# Nanobody replacements at the interface with a putative pyridoxamine 5'-phosphate oxidase domain

The target was the pyridoxamine 5'-phosphate oxidase putative domain-containing protein from the Terrabacteria group.

Target sequence: MLEKSTTLTKGLLEIMPDPQPVTIVSVEGNPAHVVNTWSDSVQVIDDQTFLIPAAGMRSIEADVQKKSSPLTIAFGSKKFAGTDGMGRGYHVHATGEFLASGEYFDQMKANFPWLREVLVVHVTDVEQKI

Starting nanobody, numbered sequentially rather than by an antibody scheme: QWQLVESGGGLVQAGGSLRLSCTASGFTLSTYNTGWYRQTAGNEREWVALILRGGSAHYADSVKGRFTISRDNAKNTVYLQMNSLKPEDTAVYYCTANVLIRGTLKPLIYWGQGTPVTVSS

The predicted pose of the binder on its target:
């Protein structure tokens, strides 16, 4: 019943437009580095790639650039049914890269003019948790 | 036909206020990120303010504290309240509605015709 995939699943794609908090975690810090964004700022490119506008996120940027640290990204919405009633949630495991130029940056800048960089998320796997 | 129509521009003295309006027809504004750009002669368009479809508002540094963007979903209209106007705010103001289409980076962007604002000293 719970979805597991190496690509973005239909169920996750359905909840992404709902403007809920998205939590991004890197375990390099002690305590772990945690940043947040909004689900409706996520821009899906294909079934393994999505973009996040980054105004800050300097802690996870450092982790990604210096250590190639993996990321865990949590999505959720109470507007959609999960396995046990209303509320659906996912953990996405991924790698990332931060871009300050190029096609991804230019296009995201057009929609999020305040952004500093673009976080490119390369999905490793998707796990439905509820 | 999809249209954005601006109004409310004009001539105002420095320190004064104007309220720009932008009404959409043929589509629902609240499903788009909507906002304002401005342009002076010989220059590229400059971002001014944007309200995301989820409701959060963002501003260029040059206008923070002076301009307020808002949206009235029932009227399908986005507003820019411009206070404490300066001669540097003189420009043609353009309303926009945009969204990234899933599966492509190319944003779908709609522009209004522009409404001129002149701030005299």
């Amino acid at each position: 019943m719970l979805e597991k995939s190496t690509t973005l699943t239909k169920g996750l794609l359905e909840i992404m437009p709902d403007p809920q908090p998205v939590t991004i975690v890197s375990v390099e810090g002690n305590p772990a580095h945690v940043v947040n964004t909004w689900s409706d700022s996520v821009q899906v490119i294909d079934d393994q790639t999505f973009l996040i506008p980054a105004a800050g996120m300097r802690s996870i940027e450092a982790d990604v650039q210096k250590k190639s640290s993996p990321l865990t990204i949590a999505f959720g919405s109470k507007k959609f049914a999960g396995t046990d009633g209303m509320g659906r949630g996912y953990h996405v495991h991924a790698t990332g890269e931060f871009l300050a130029s190029g096609e991804y940056f230019d296009q995201m800048k057009a929609n999020f003019p305040w952004l500093r960089e673009v976080l490119v998320v390369h999905v490793t796997d998707v796990e439905q948790k509820i | 036909q999809w249209q954005l129509v601006e109004s409310g521009g004009g001539l105002v003295q420095a320190g004064g206020s104007l309220r720009l309006s932008c009404t959409a027809s043929g589509f629902t504004l609240s499903t788009y990120n909507t906002g304002w750009y401005r342009q002076t002669a010989g220059n590229e368009r400059e971002w001014v303010a944007l309200i995301l479809r989820g409701g959060s508002a963002h501003y260029a540094d040059s206008v923070k504290g002076r301009f307020t963007i808002s949206r009235d979903n029932a009227k399908n209209t986005v507003y820019l309240q411009m206070n404490s106007l300066k001669p540097e705010d003189t420009a043609v103001y353009y309303c926009t509605a945009n969204v990234l289409i899933r599966g492509t980076l190319k944003p779908l962007i709609y522009w209004g015709q522009g409404t001129p604002v002149t701030v005299s000293s």

All structures and binding changes came from a computational model assessing predicted interfaces, not from measurements.

## CDR2 and CDR3 around target Asn111 and Phe112

The first trial, Leu100Gln in the binder's CDR3, was predicted to impair binding. Leucine had rested against target Gln43 and Asn111. The variant could not be placed reliably on the target, so lost nonpolar packing was only a possible cause.

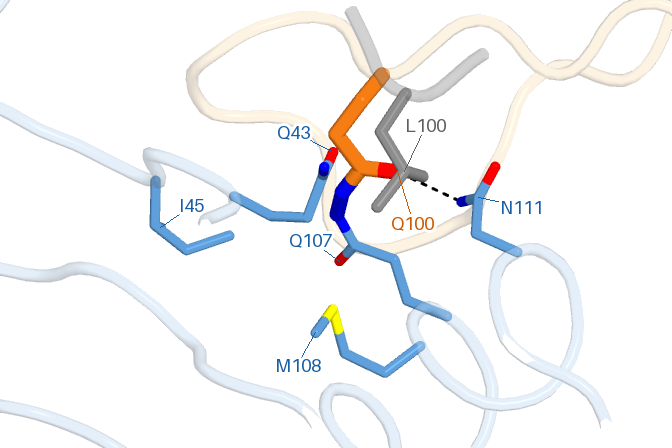
Leu100Gln near target Gln43, Met108 and Asn111, with the old side chain gray, the new one orange and target residues blue. The close-ups each come from a single predicted structure, whose polar contacts are dashed; the text counts only contacts that most of the models share.

Leu52Gly, in CDR2, was predicted to be deleterious. Leucine had touched target Phe112 and Trp114, and glycine had no side chain to offer these rings. No dependable complex emerged to check that explanation.

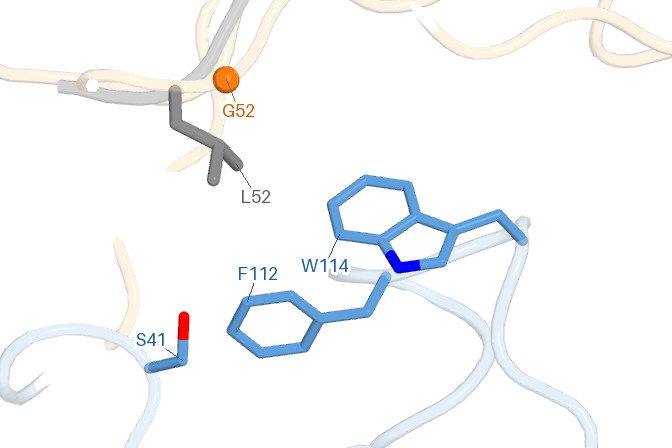
Leu52Gly beside target Ser41, Phe112 and Trp114.

For Asn98Thr in CDR3, the predicted effect was roughly neutral. Asparagine had only grazed target Asn111, whereas threonine hydrogen-bonded to it, as did binder Asn33. Binder Leu52 also reached target Asp40. These additions brought no clear advantage, and the starting design remained the running best.

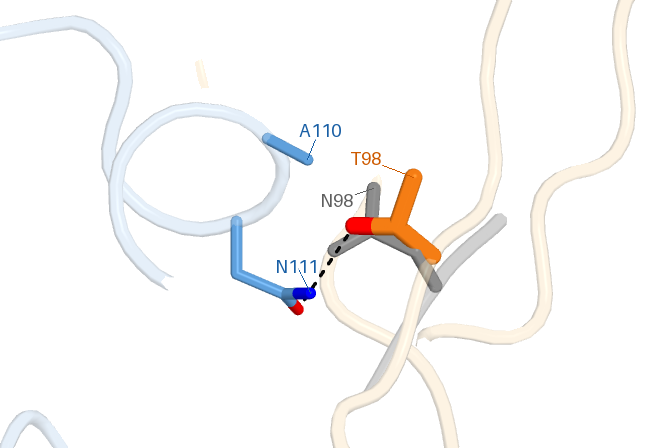
Asn98Thr beside target Ala110 and Asn111.

Pro107Asn in CDR3 was predicted to improve binding and became the running best. Proline had lightly brushed target Gln107 and Asn111. Asparagine hydrogen-bonded to the backbone and side chain of target Gln107, which plausibly secured the loop against that helix.

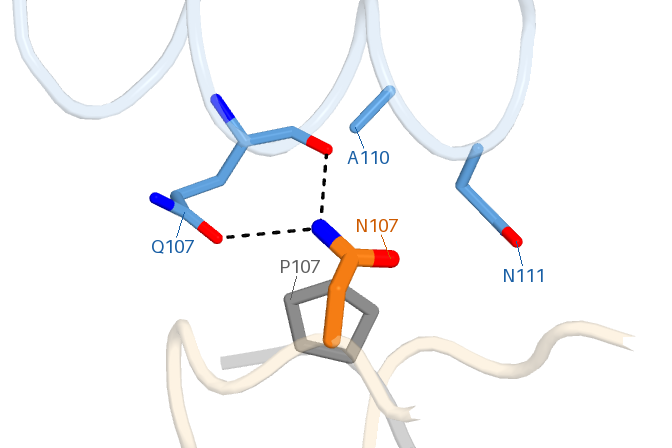
Pro107Asn with target Gln107, Ala110 and Asn111.

Leu100Gln was tried again on this background, and the predicted effect was strongly negative. Leucine had lain against target Gln43, Met108 and Asn111. A polar amide may have been a poor substitute there, but the modelled placement was too uncertain to tell.

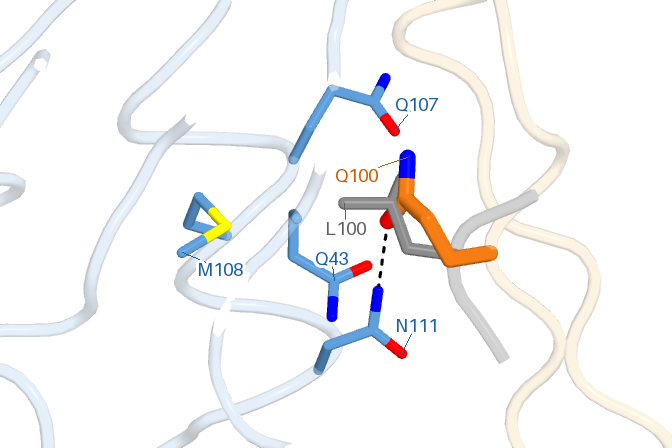
Leu100Gln among target Gln43, Gln107, Met108 and Asn111.

## CDR2 at the target loop around Trp114

Leu50Gln/Leu100Gln, spanning CDR2 and CDR3, was predicted to be beneficial and became the running best. Binder Gln50 kept leucine's contact with target Trp114 while adding hydrogen bonds to that residue and the backbone of target Asn111. Binder Gln100 exchanged leucine's packing for a hydrogen bond to target Gln43.

The surroundings shifted too. Binder Ser56, Asn98 and Leu105 gained contacts with target Trp38, Asn111 and Gln43, respectively, while binder Leu52, Gly103 and Leu105 lost theirs with target Trp114, Val44 and Glu103. Comparison with the preceding trial showed that Gln50 made the difference when Gln100 was present, perhaps by combining packing with directional bonds.

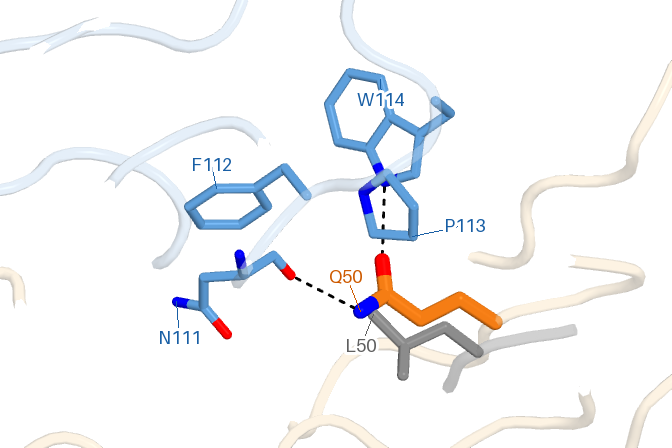
Leu50Gln beside target Asn111, Phe112, Pro113 and Trp114.

The Leu52Phe variant was expected to be a much weaker binder. Leucine had sat against target Phe112, and the variant had no trustworthy binding geometry. Since glycine had also fared poorly, the site probably suited a medium-sized aliphatic side chain.

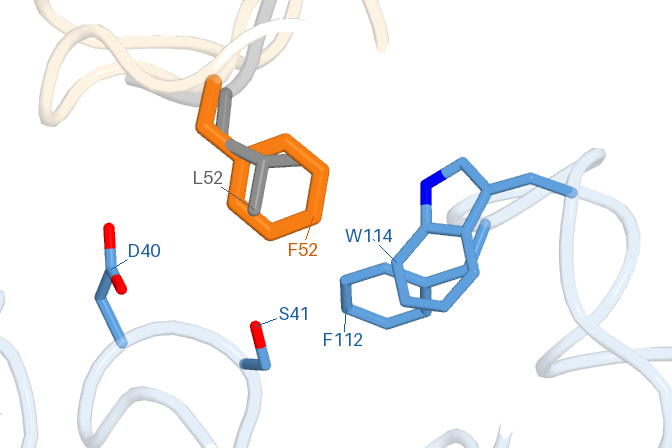
Leu52Phe near target Asp40, Phe112 and Trp114.

## CDR3 between the target's strands and helix

Leu105Gln was predicted to impair binding. Leucine had nestled among target Gln43, Ile45 and Leu51 on the strands and Tyr104 and Gln107 on the helix. Glutamine kept only the Ile45 contact and bonded to the backbone of target Val44, while binder Ser56 left target Trp38. The new bond apparently did not repay the packing lost in this largely hydrophobic pocket.

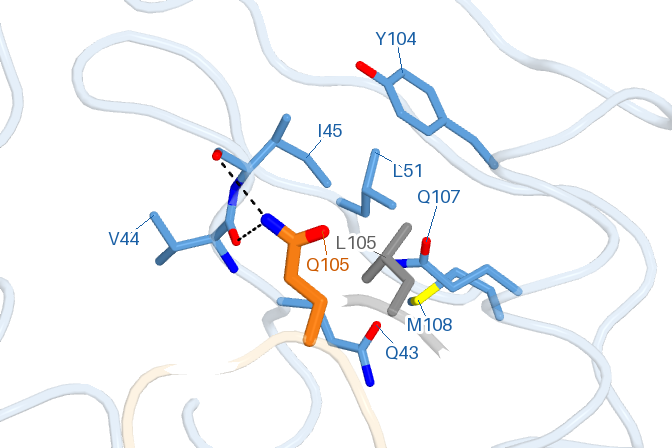
Leu105Gln among target Val44, Ile45, Leu51 and Tyr104.

Ile109Val was predicted to be about neutral and was not kept. Isoleucine had only skimmed target Ala110, and the shorter valine made no persistent contact, so there was probably little to lose.

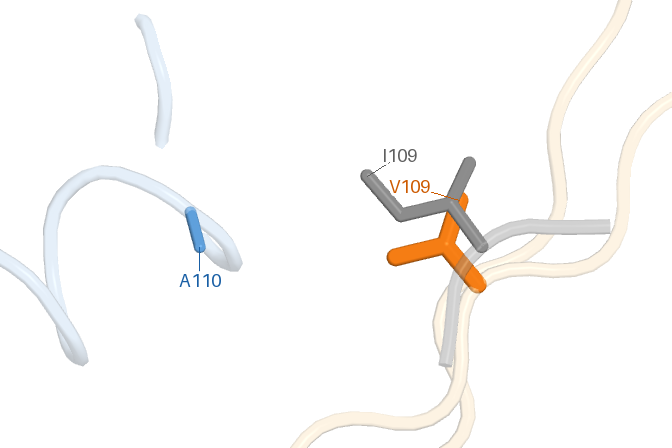
Ile109Val near target Ala110.

The reversion Asn107Pro had a positive predicted effect and gave the new running best. By then the asparagine had lost its hydrogen bonds to target Gln107 and merely leaned on target Asn111. Proline lay against target Ala110 and Asn111, and binder Lys106 gained contact with target Gln107. The preferred residue here thus seemed to depend on the rest of the interface.

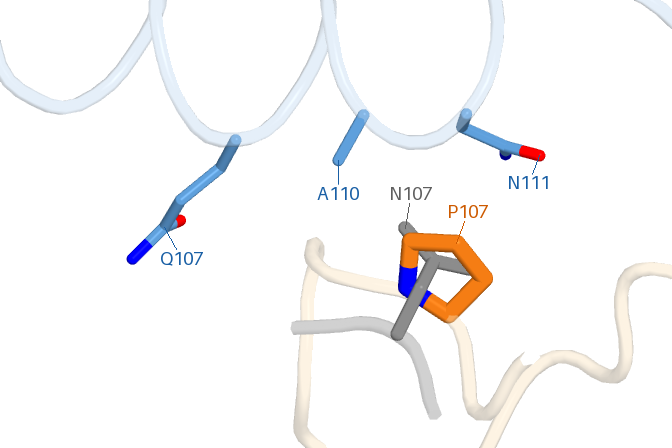
Asn107Pro with target Gln107, Ala110 and Asn111.

Lys106Arg left predicted binding essentially unchanged, and lysine stayed. Both long, positive side chains lay along target Gln107. An added hydrogen bond from arginine's backbone to that residue made no evident difference.

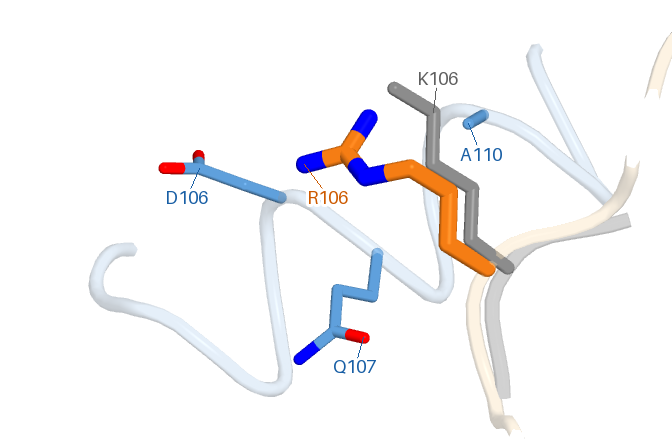
Lys106Arg near target Asp106, Gln107 and Ala110.

Leu105His was predicted to be strongly deleterious. Histidine hydrogen-bonded to target Gln43 and still touched target Gln107, but gave up leucine's contacts with target Ile45, Leu51, Tyr104 and Met108. Binder Arg53 and Gln100 also lost hydrogen bonds. As with glutamine, a more polar side chain appeared ill suited to this pocket.

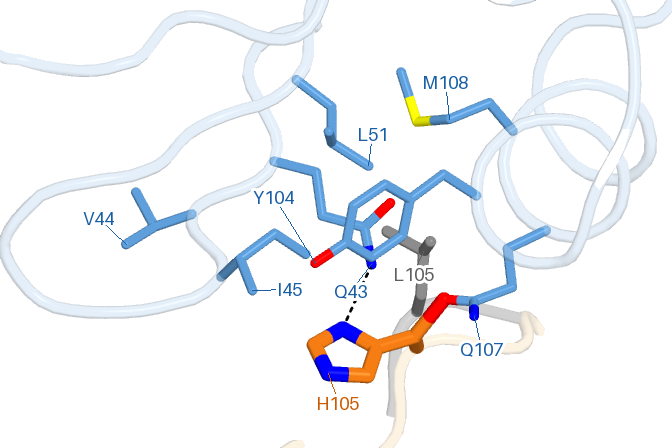
Leu105His among target Gln43, Ile45, Leu51, Tyr104 and Met108.

## The flanks around target Trp38 and Ala110

Arg53Met/Gly54Thr in CDR2 was predicted to be roughly neutral and was not carried forward. Arginine had touched target Pro17 and Asp40 and bonded to the Pro17 backbone, while glycine's backbone had bonded to Asp40. Methionine instead met target Pro19 and Asp40, and threonine contacted target Pro19 and Trp38, hydrogen-bonding to the latter. Binder Leu52 left target Phe112, and the gains and losses seemingly cancelled.

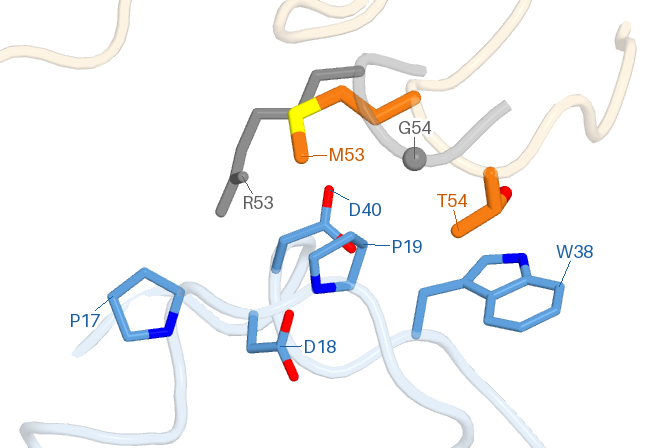
Arg53Met/Gly54Thr near target Pro17, Pro19, Trp38 and Asp40.

With Pro107Gln, binding was expected to stay about the same, so proline remained. Either side chain lay against target Ala110 and Asn111, suggesting that the ring was not essential. Binder Asn33 gained a hydrogen bond to target Asn111 as binder Gln100 lost its own.

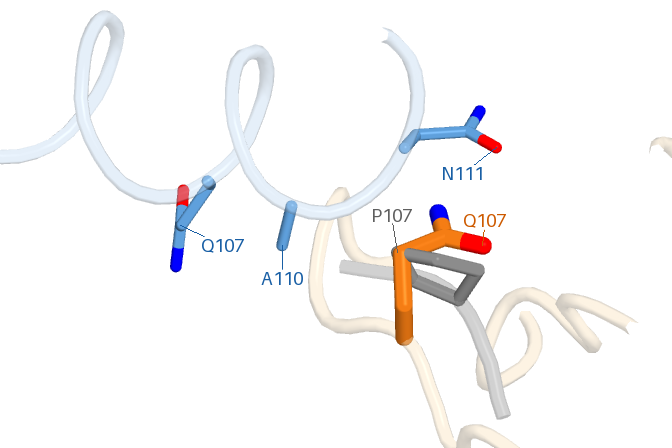
Pro107Gln beside target Gln107, Ala110 and Asn111.

Ser56Val/Ile109Tyr was expected to give a weaker binder. Valine preserved serine's contact with target Trp38, and tyrosine bonded to the backbone of target Ala110, which isoleucine had scarcely reached. However, binder Arg53 lost its bond to target Pro17. At target Gln43, binder Gln100 traded its hydrogen bond for packing and binder Leu105 lost contact. These indirect changes may have mattered, but neither replacement could be blamed alone.

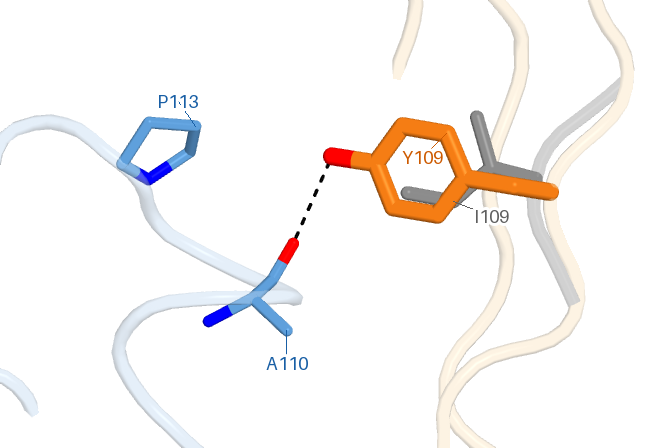
Ile109Tyr near target Ala110 and Pro113.

Lys106Pro/Ile109Leu was predicted to impair binding severely. Neither new residue held a lasting contact, so lysine's packing against target Gln107 and isoleucine's faint touch on target Ala110 were gone. Binder Leu105 also lost target Gln43, Ile45 and Leu51. Proline's constrained backbone might have displaced its neighbour, although that replacement was not tested separately.

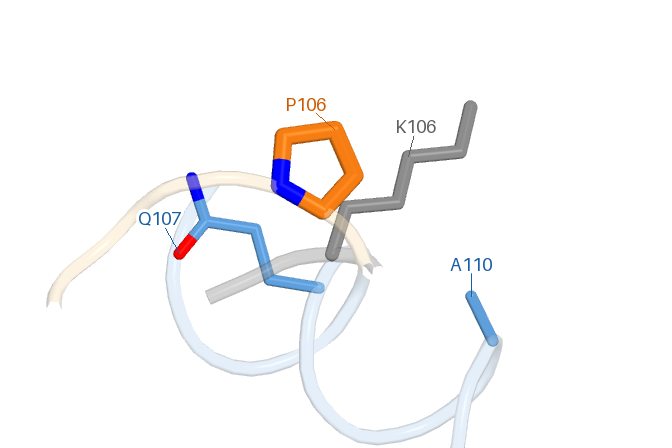
Lys106Pro beside target Gln107 and Ala110.

The predicted effect of Gly54Lys was close to neutral, leaving the running best unchanged. Lysine reached target Pro19 and Trp38 in place of glycine's backbone bond to target Asp40. Binder Arg53 gained contact with target Pro19 and binder Ser56 bonded to target Trp38, while binder Leu52 left target Phe112. This again looked like an even exchange.

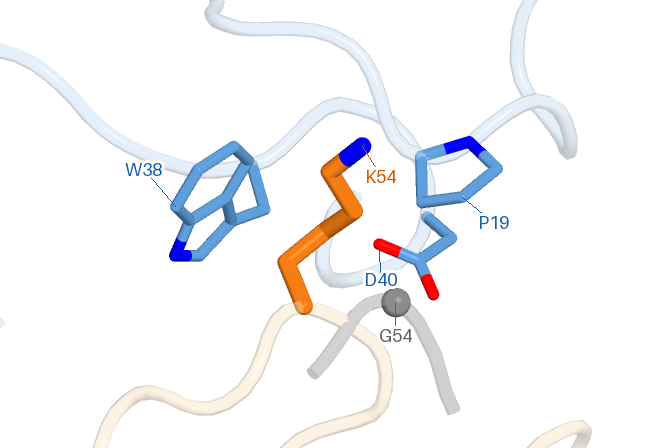
Gly54Lys near target Pro19, Trp38 and Asp40.

## The whole interface

The overall best design differed from the start only by Leu50Gln/Leu100Gln, since position 107 had returned to proline. It was expected to be a much stronger binder than the starting nanobody, and its interface was modelled with confidence.

Final sequence: QWQLVESGGGLVQAGGSLRLSCTASGFTLSTYNTGWYRQTAGNEREWVAQILRGGSAHYADSVKGRFTISRDNAKNTVYLQMNSLKPEDTAVYYCTANVQIRGTLKPLIYWGQGTPVTVSS

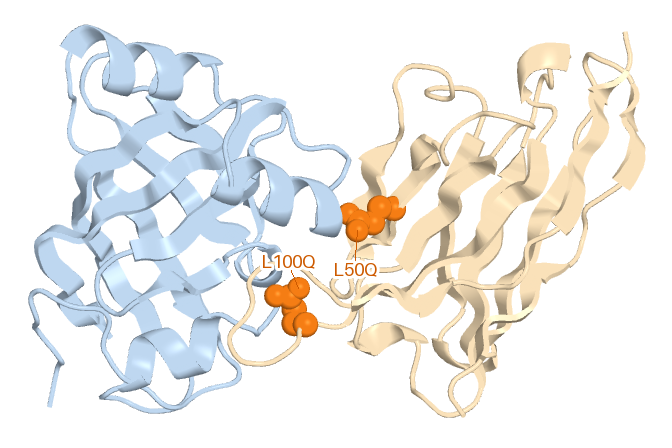
The final complex, with the target pale blue, the binder pale orange and the Leu50Gln/Leu100Gln side chains as orange spheres.

The predictions favored leucine at binder position 105, in the pocket lined by target Ile45, Leu51, Tyr104 and Met108, and at binder position 52, against target Phe112. They also favored a polar network, with binder Gln50 bonding to target Asn111 and Trp114, binder Asn98 to target Asn111, and binder Gln100 to target Gln43 and Asn111. Binder Trp47 and His58 supplied rings against target Trp114 but were never varied.

The flanks were more permissive. Binder positions 53 and 54 accepted different chemistry, 106 took lysine or arginine, and 107 took proline or glutamine in the final background. The predictions argued against polar residues at 105, glycine or phenylalanine at 52, Gln100 without Gln50, and the pairs Ser56Val/Ile109Tyr and Lys106Pro/Ile109Leu. Overall, they favored hydrogen bonds around target Asn111 and Trp114 combined with a leucine well seated in the hydrophobic pocket.